# Designing a nanobody against proteasome assembly chaperone 3

The site on proteasome assembly chaperone 3 from Asgard archaea posed a problem of mixed chemistry. Its strands, helices and loops brought leucine, isoleucine, valine and phenylalanine side chains close to glutamates, arginines and lysines. A binder had to cover the oily groups while leaving the charged ones with either water or a polar partner.

Target sequence: MEEPTLNTSLEVDGQKYHITAVFLENAVSIFIYDETPRLGTLAISVPGTDIMQASTLYVTGSSDAHFVRMLGERFATRIRKLVLLSISLKEISNELVMKIMQKTEQLLFEEKNEK

Starting nanobody: QVQLVESGGGPVEAGGSLRLSCAASGRSLDDYSMAWFRQAPGKEREFLSVLRWRDGSTSIADSVKGRFTMSRDPAKITVYLQMNGLKPEDTAVYYCAARVSGLRLPPTRPGGYFDWGQGTQVTVSS

Modelled complex:
Amino acid sequence: MEEPTLNTSLEVDGQKYHITAVFLENAVSIFIYDETPRLGTLAISVPGTDIMQASTLYVTGSSDAHFVRMLGERFATRIRKLVLLSISLKEISNELVMKIMQKTEQLLFEEKNEK
Amino acid sequence: QVQLVESGGGPVEAGGSLRLSCAASGRSLDDYSMAWFRQAPGKEREFLSVLRWRDGSTSIADSVKGRFTMSRDPAKITVYLQMNGLKPEDTAVYYCAARVSGLRLPPTRPGGYFDWGQGTQVTVSS
């Protein structure tokens, strides 16, 4: 029985945010939420290559769609596989997106000790 | 997507040796790690070995340490699994797989390997 799941959290201004990544055979599902696990704004993104930009095959309509599309495409490109990204947050801002992006990448990848 | 094609499997006598090959194509492997897994009938896939392409470093499962070694040929974009001292319990389908290097998920689990070959059968007779 494999456990292909990674979890972390971060705290910003007293609010806790949770990040869960599930490695599927052919994709990575990433869930980001601020209280209990719930499905939020959803995007399905594929990675970019040297000759094609990353793209989003599907995104649910909402004011948050821009952020979810951007992060989904970034994560898909870093993992080099399709990413399903769900973000459920009370409020989303550029600052919060940056912190979540950084924490998610720390969850997915080992840090390098070189500069 | 990395395409992977295994070869070199087949029947072999107990105590014998085989070298499996996995030719890779489709994109540069510089940021990839390559692994060998096997699956015996009715069992889960078992990790055998992983090689980081950029520097060629390897790790091998304790269960086969001393008998199996993994290597690469950068010119042929190929990884190998040298299997010595083969036993009937080594009978399985052997798979080559690739993942992006540096994923935090342990390389000893199939999760995170998004490119797999179709496998090559190894059958060890007693």

All structures and binding effects here were computed, and only experiments could confirm them. Residues were numbered sequentially along each chain, without an antibody scheme.

The starting binder relied mainly on its third binding loop, CDR3, which carried Leu103, Leu105 and Phe114, while Arg27, Asp31 and Tyr32 of CDR1 gathered around target Arg80. Each round made swaps in the parent sequence, meaning the best binder up to that point.

1. The first swaps were Leu103Ile and Phe114Tyr, and predicted binding worsened sharply. Binder Leu103 had rested against target Phe23 and Phe109, and binder Phe114 against a patch including target Val28, Ile79 and Lys81. The variant could not be placed reliably and was dropped. Isoleucine's branch near the backbone or the cost of burying tyrosine's hydroxyl may have spoiled the fit.

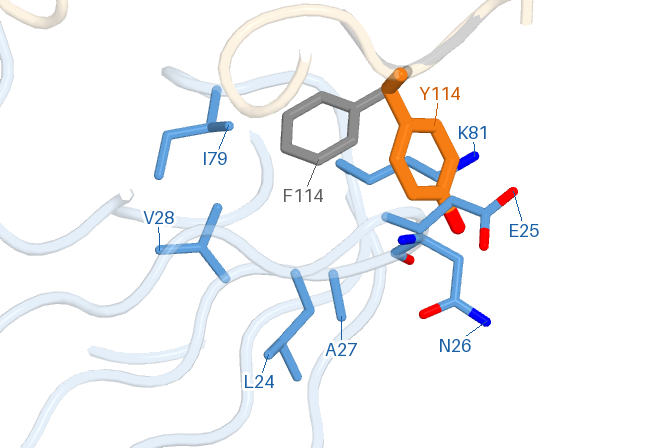
Phe114Tyr overlaid on the parent pose, with the old side chain gray, the new one orange, and target residues, including Val28, Ile79 and Lys81, blue. Here and below, any dashes link polar atoms that lie close in one sampled model; some don't hold up in repeat predictions, and the text doesn't count them.

2. The Tyr32His and Leu103Val variant lost much of its predicted affinity and was discarded. Binder Tyr32 had leaned on target Arg80, and Leu103 on the target's phenylalanines. Both replacements were smaller and perhaps fell short of those partners, though no dependable structure emerged to show it.

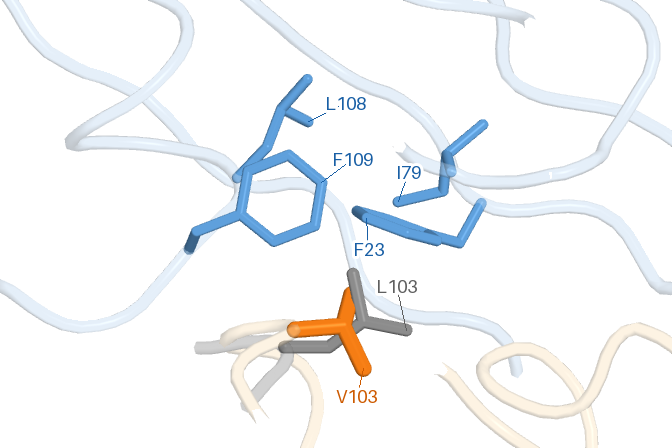
Leu103Val beside target Phe23, Ile79, Leu108 and Phe109.

3. Together, Gly102Asp and Arg104Thr pushed predicted binding upward. Binder Asp102 kept glycine's backbone hydrogen bond to target Glu110, and added a salt bridge to target Arg78 and contact with target Phe109. Binder Arg104 had hydrogen-bonded to the target backbone at Gln106 and Phe109; the shorter threonine bonded at Leu107 and Leu108 instead, preserving the main-chain pairing with Leu108. The new charge pair, the less flexible hydrogen-bond donor, or both could have helped. Both swaps entered the parent sequence.

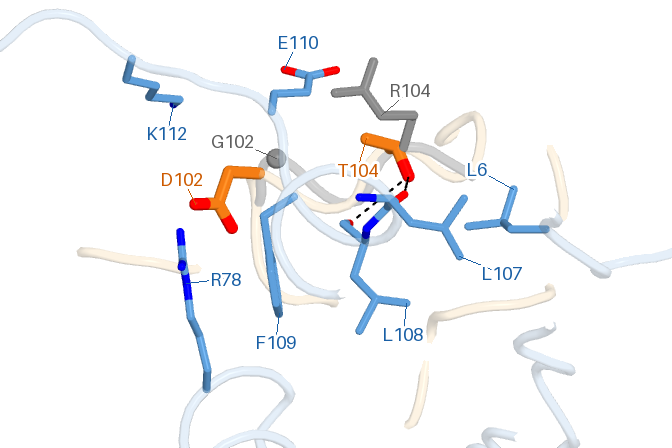
Gly102Asp and Arg104Thr near target Arg78 and Leu107 through Glu110.

4. With Arg27Glu and Gly112Phe, modelled binding suffered badly, and the parent sequence stood. Binder Arg27 had lain against the likewise positive target Arg80, so reversing its charge looked favorable on paper. Binder Gly112 had only grazed target Phe23. The variant had no credible placement, but a bulky ring at 112 might have crowded the interface or distorted the loop.

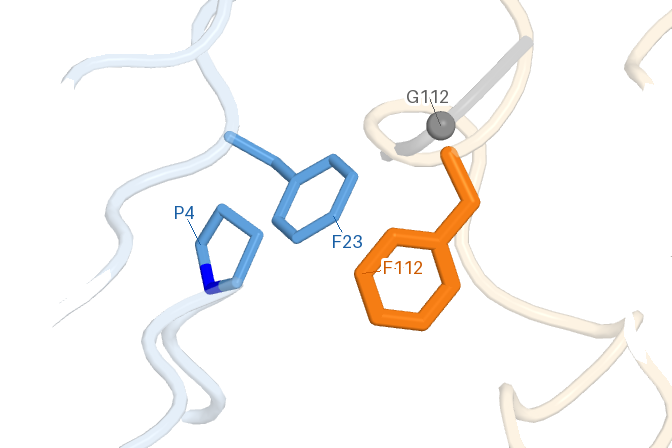
Gly112Phe overlaid on the parent pose near target Pro4 and Phe23.

5. Next came Arg27Ala and Val100Tyr, and computed binding became far worse. Both original residues had touched target Arg80, and the new arrangement was too uncertain to read. Alanine would have removed packing along with the repulsion, while tyrosine may have been too large for valine's place. Neither was kept.

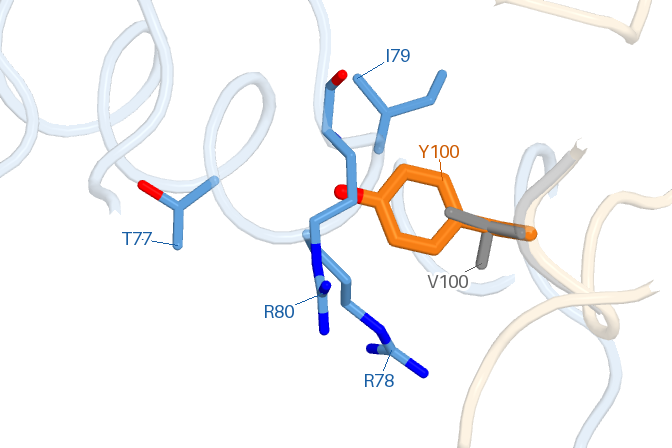
Val100Tyr overlaid on the parent pose beside target Thr77 through Arg80.

6. The Arg54Ser and Thr104Lys variant roughly kept its predicted affinity. Binder position 54, in CDR2, had no lasting target contact in either form. Lysine retained the main-chain bond to target Leu108 and the surrounding packing, but traded threonine's side-chain bonds for one to the backbone of target Gln106. Among other shifts, binder Asp31 lost its salt bridge to target Arg80, while binder Arg27 gained one to target Asp50. Gains and losses apparently balanced, and the parent sequence was retained.

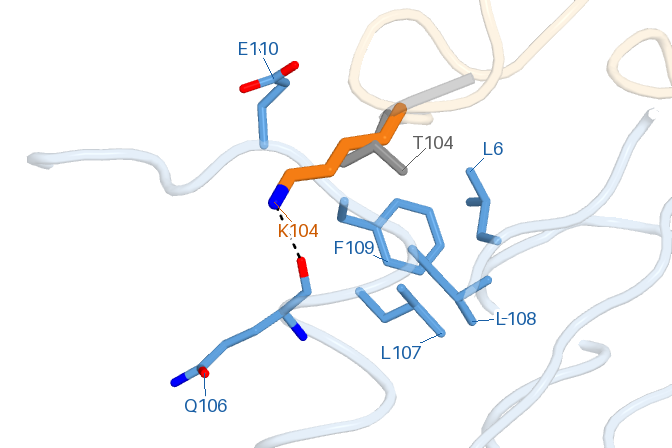
Thr104Lys beside target Gln106 through Glu110.

7. Tyr32Ala and Val100Thr drove predicted binding steeply downward and were set aside. Both positions had flanked target Arg80, and no trustworthy complex emerged after the swaps. Alanine removed an aromatic face and threonine put a hydroxyl where a methyl had been, so either may have weakened the packing around that arginine.

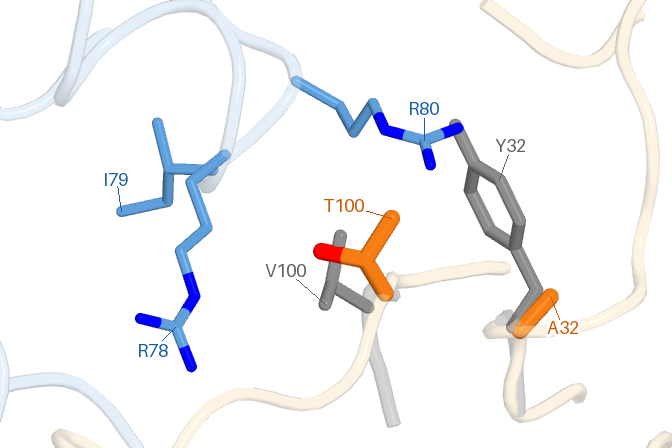
Tyr32Ala and Val100Thr overlaid on the parent pose near target Arg78, Ile79 and Arg80.

8. As for Val100Leu and Gly111Ala, modelled binding improved. Leucine kept valine's contact with target Arg80 and also reached target Ile79. Alanine settled against target Pro4, which glycine had scarcely met. The added nonpolar contact plausibly outweighed the losses in this model, where binder Asp102 let go of target Arg78 and binder Phe114 drew away from target Ala27 and Val28. Both swaps were carried forward, their separate contributions unknown.

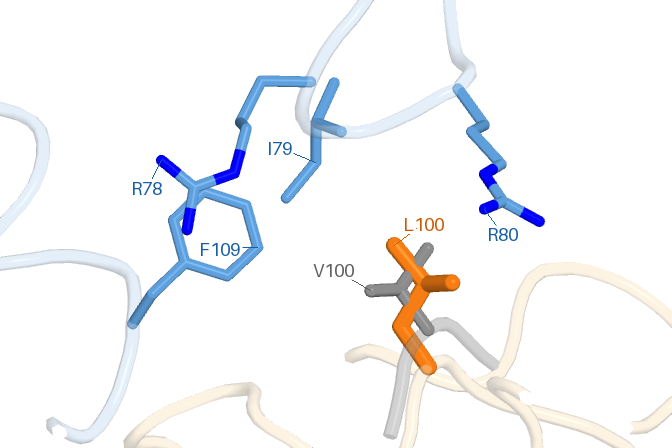
Val100Leu among target Arg78, Ile79, Arg80 and Phe109.

9. This round paired Leu100Arg with Leu105Ile, and expected binding worsened greatly. Binder Leu100 had covered target Ile79 and Arg80, and binder Leu105 had met target Leu6 and Phe23. With no reliable structure, two explanations remained open: a positive charge placed beside the target's arginines, and a differently branched side chain at 105. The parent sequence was unchanged.

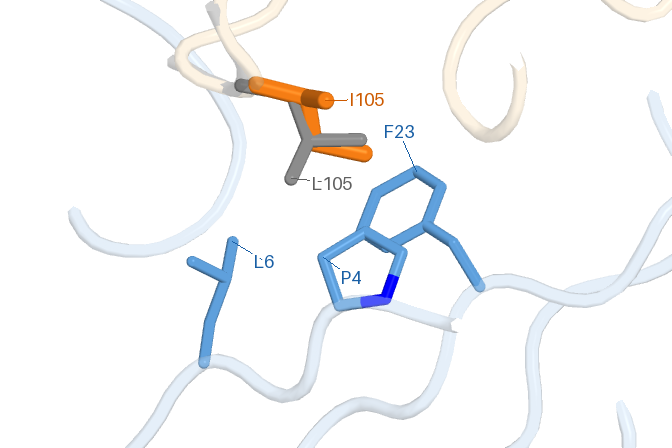
Leu105Ile overlaid on the parent pose near target Pro4, Leu6 and Phe23.

10. The Pro107Val and Arg109Asn variant gained predicted affinity and became the parent sequence. Binder Arg109 had formed a salt bridge with target Glu2; asparagine instead lay against Glu2 and hydrogen-bonded to the backbone of target Glu3. Binder Thr108 picked up a hydrogen bond to Glu2, and binder Phe114 regained target Val28 while leaving Glu25. Neither residue at 107 steadily touched the target, although removing proline's ring may have let the loop resettle. Giving up a salt bridge had evidently been affordable here.

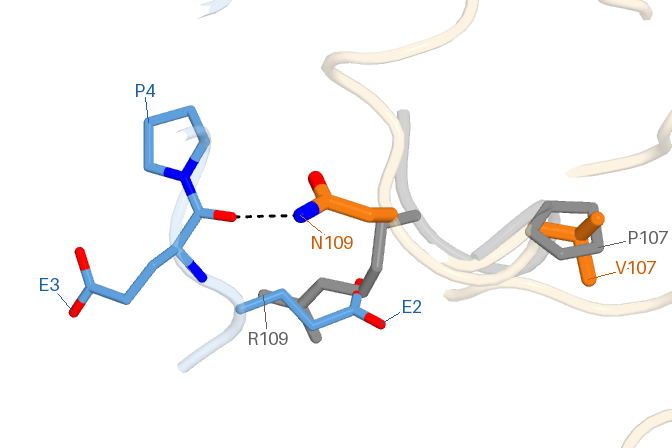
Pro107Val and Arg109Asn with target Glu2, Glu3 and Pro4.

11. Asn109Lys and Phe114Trp pushed computed binding downward and were not adopted. Lysine found no stable partner despite the target's nearby glutamates, and binder Thr108 lost its bond to target Glu2. Tryptophan kept phenylalanine's contacts with target Phe23, Val28, Ile79 and Lys81, adding a hydrogen bond to the backbone of target Leu24. The lost polar contacts seemed the likelier cause, though the larger ring might also have carried a cost.

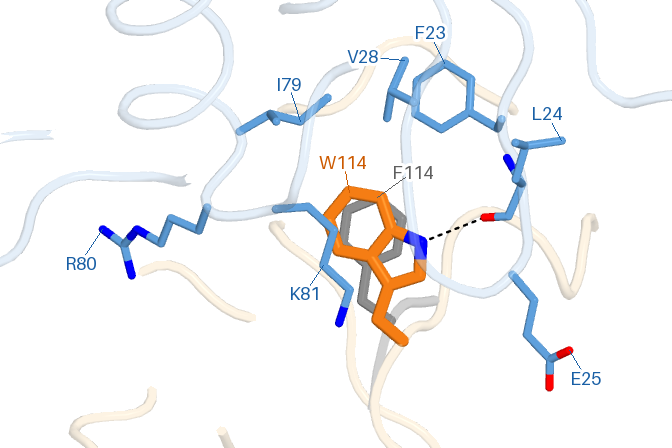
Phe114Trp among target Phe23, Leu24, Val28, Ile79 and Lys81.

12. In the case of Leu105Phe and Phe114Leu, predicted binding suffered heavily. The swaps put a ring where leucine had met target Leu6 and Phe23, and removed the ring that had covered target Val28 and Ile79. The variant found no convincing position and was dropped. Its overall composition was unchanged, suggesting that the shape at each position mattered.

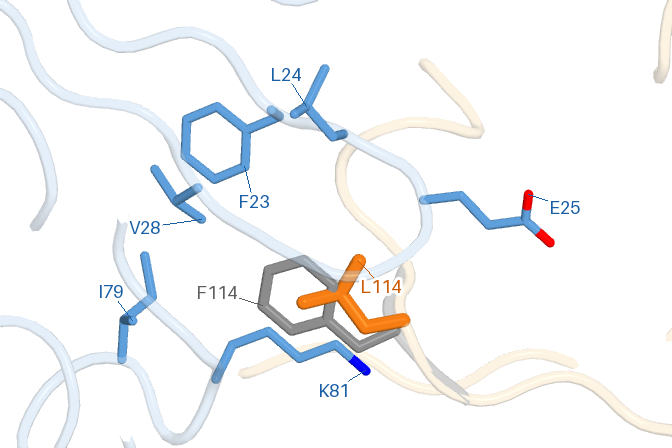
Phe114Leu overlaid on the parent pose near target Phe23, Val28, Ile79 and Lys81.

13. Leu103Phe and Leu105Val followed, and modelled binding worsened markedly, leaving the parent sequence in place. Binder Phe103 met the same target residues as leucine had: Phe23, Ile79 and Phe109. Binder Val105 still touched target Phe23 but no longer reached Leu6, and binder Asp31 lost its packing against target Arg80. A gap at 105 or strain at 103 was plausible, but these modest contact changes did not fully explain so large a fall.

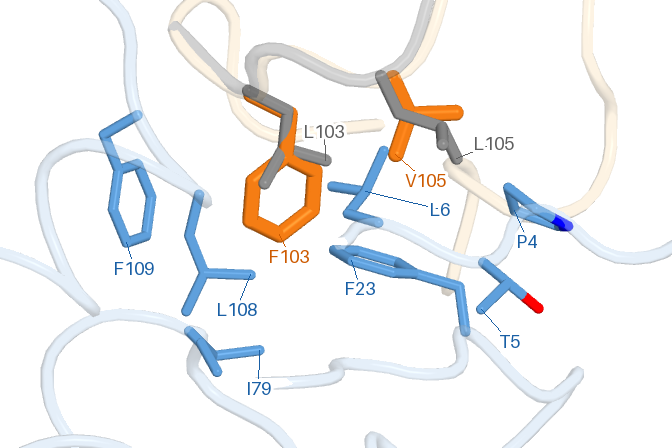
Leu103Phe and Leu105Val near target Leu6, Phe23, Ile79 and Phe109.

14. The Leu103Phe and Asn109Ser variant lost a great deal of predicted affinity and was rejected. Its position on the target was unresolved. Phenylalanine may have overfilled leucine's space among target Phe23, Ile79 and Phe109, while serine may have been too short to reproduce asparagine's bond to the backbone of target Glu3.

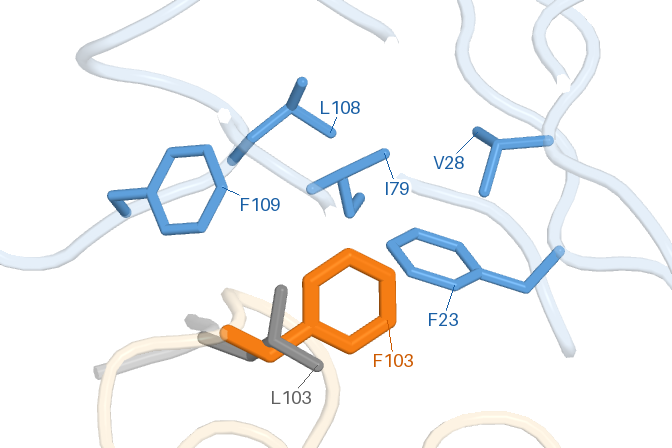
Leu103Phe overlaid on the parent pose among target Phe23, Ile79 and Phe109.

15. Gly112Asn and Phe114Ile sent expected binding far downward, and neither was retained. Binder Gly112 had brushed target Phe23, while binder Phe114 had spanned target Phe23, Val28, Ile79 and Lys81. No secure model showed the new contacts. Isoleucine lacked the ring's broad face, and asparagine added bulk where the loop may have had little room.

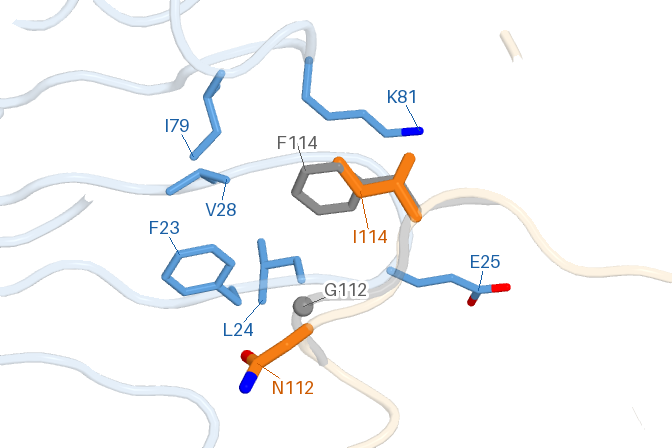
Gly112Asn and Phe114Ile overlaid on the parent pose near target Phe23, Val28 and Ile79.

16. With Leu103Val and Asn109Thr, computed binding suffered severely, so the parent sequence stayed. The complex was too uncertain to interpret. Valine might have left a cavity beside target Phe23, Ile79 and Phe109, and threonine might have failed to replace asparagine's contacts with target Glu2 and Glu3.

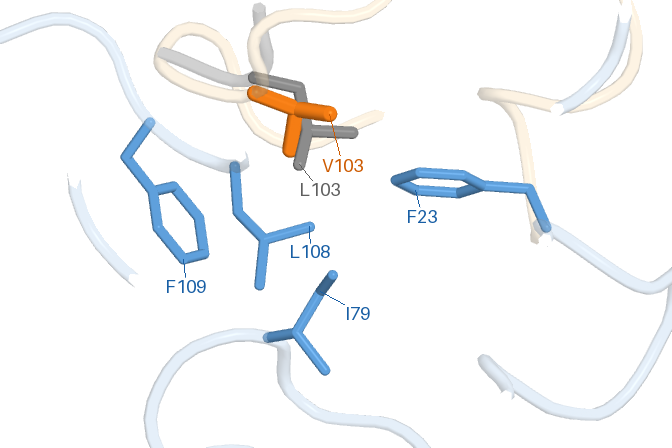
Leu103Val overlaid on the parent pose beside target Phe23, Ile79 and Phe109.

17. The swaps here were Thr104Ile and Gly112Ala, and predicted binding worsened drastically. Isoleucine had no hydroxyl to continue threonine's side-chain bonds to the target backbone at Leu107 and Leu108. Alanine added a methyl where glycine had skimmed target Phe23. Either could have been responsible, and the variant, which yielded no dependable structure, was discarded.

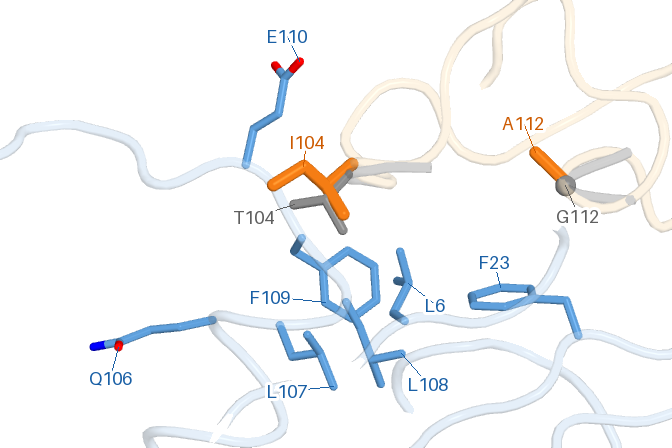
Thr104Ile and Gly112Ala with target Phe23 and Gln106 through Glu110.

18. The Thr104Lys and Leu105Tyr variant lost much of its modelled affinity and was not kept. Lysine again bonded to the backbone of target Gln106 in place of threonine's partners. Tyrosine touched target Pro4 and Phe23 but gave up Leu6. Binder Leu103 also lost target Ile79, and binder Thr108 lost target Glu2, although binder Tyr32 gained contacts with target Arg80. Since Lys104 had been tolerated in round 6, tyrosine was the stronger suspect, but that round had used a different parent sequence and partner swap.

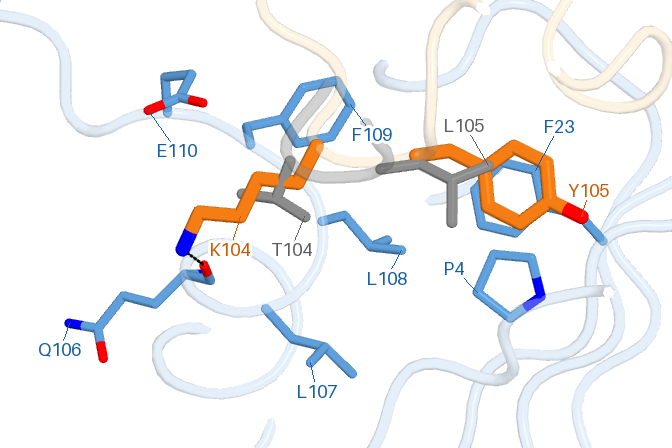
Thr104Lys and Leu105Tyr near target Pro4, Phe23 and Gln106 through Glu110.

The best design overall came from round 10 and was predicted to bind far better than the starting nanobody. It carried Val100Leu, Gly102Asp, Arg104Thr, Pro107Val, Arg109Asn and Gly111Ala, all in CDR3. Its interface was modelled with confidence and again included the salt bridge from binder Asp102 to target Arg78.

Final nanobody: QVQLVESGGGPVEAGGSLRLSCAASGRSLDDYSMAWFRQAPGKEREFLSVLRWRDGSTSIADSVKGRFTMSRDPAKITVYLQMNGLKPEDTAVYYCAARLSDLTLPVTNPAGYFDWGQGTQVTVSS

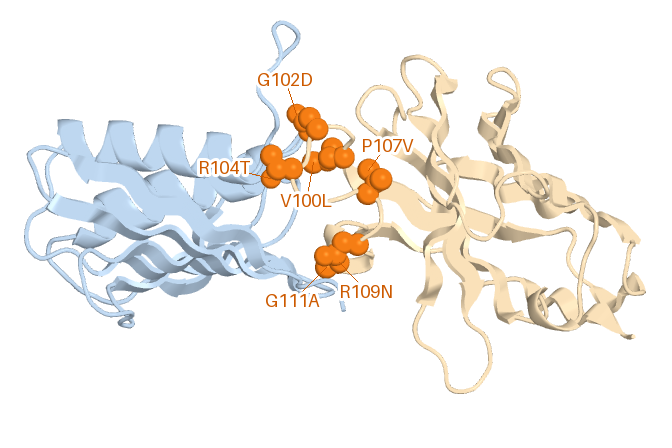
The final complex, with the target pale blue, the binder pale orange and the side chains that differed from the start as orange spheres.

The predictions favored a closely fitted nonpolar core around target Phe23. Binder Leu103 also met target Ile79 and Phe109, binder Leu105 reached target Leu6, and binder Phe114 covered target Val28, Ile79 and Lys81. Modest additions at the edges accompanied improvement: leucine at binder position 100 against target Ile79, and alanine at 111 against target Pro4.

Around that core, the predictions favored short polar side chains. Binder Asp31 and Asp102 paired with target Arg80 and Arg78, respectively, binder Thr104 and Asn109 hydrogen-bonded to the target's backbone, and binder Thr108 bonded to target Glu2. Main-chain bonds from binder positions 102 and 104 to target Glu110 and Leu108 were present in both the starting and final designs.

Every variant that replaced binder Leu103, Leu105, Gly112 or Phe114 was predicted to bind less well, even when the replacement looked conservative. So were those that replaced Arg27 or Tyr32, put tyrosine, threonine or arginine at 100, put isoleucine at 104, or gave up Asn109. Because swaps always came in pairs, these cautions remained inferences. Above all, the predictions favored preserving the shape of the core and refining the contacts at its rim.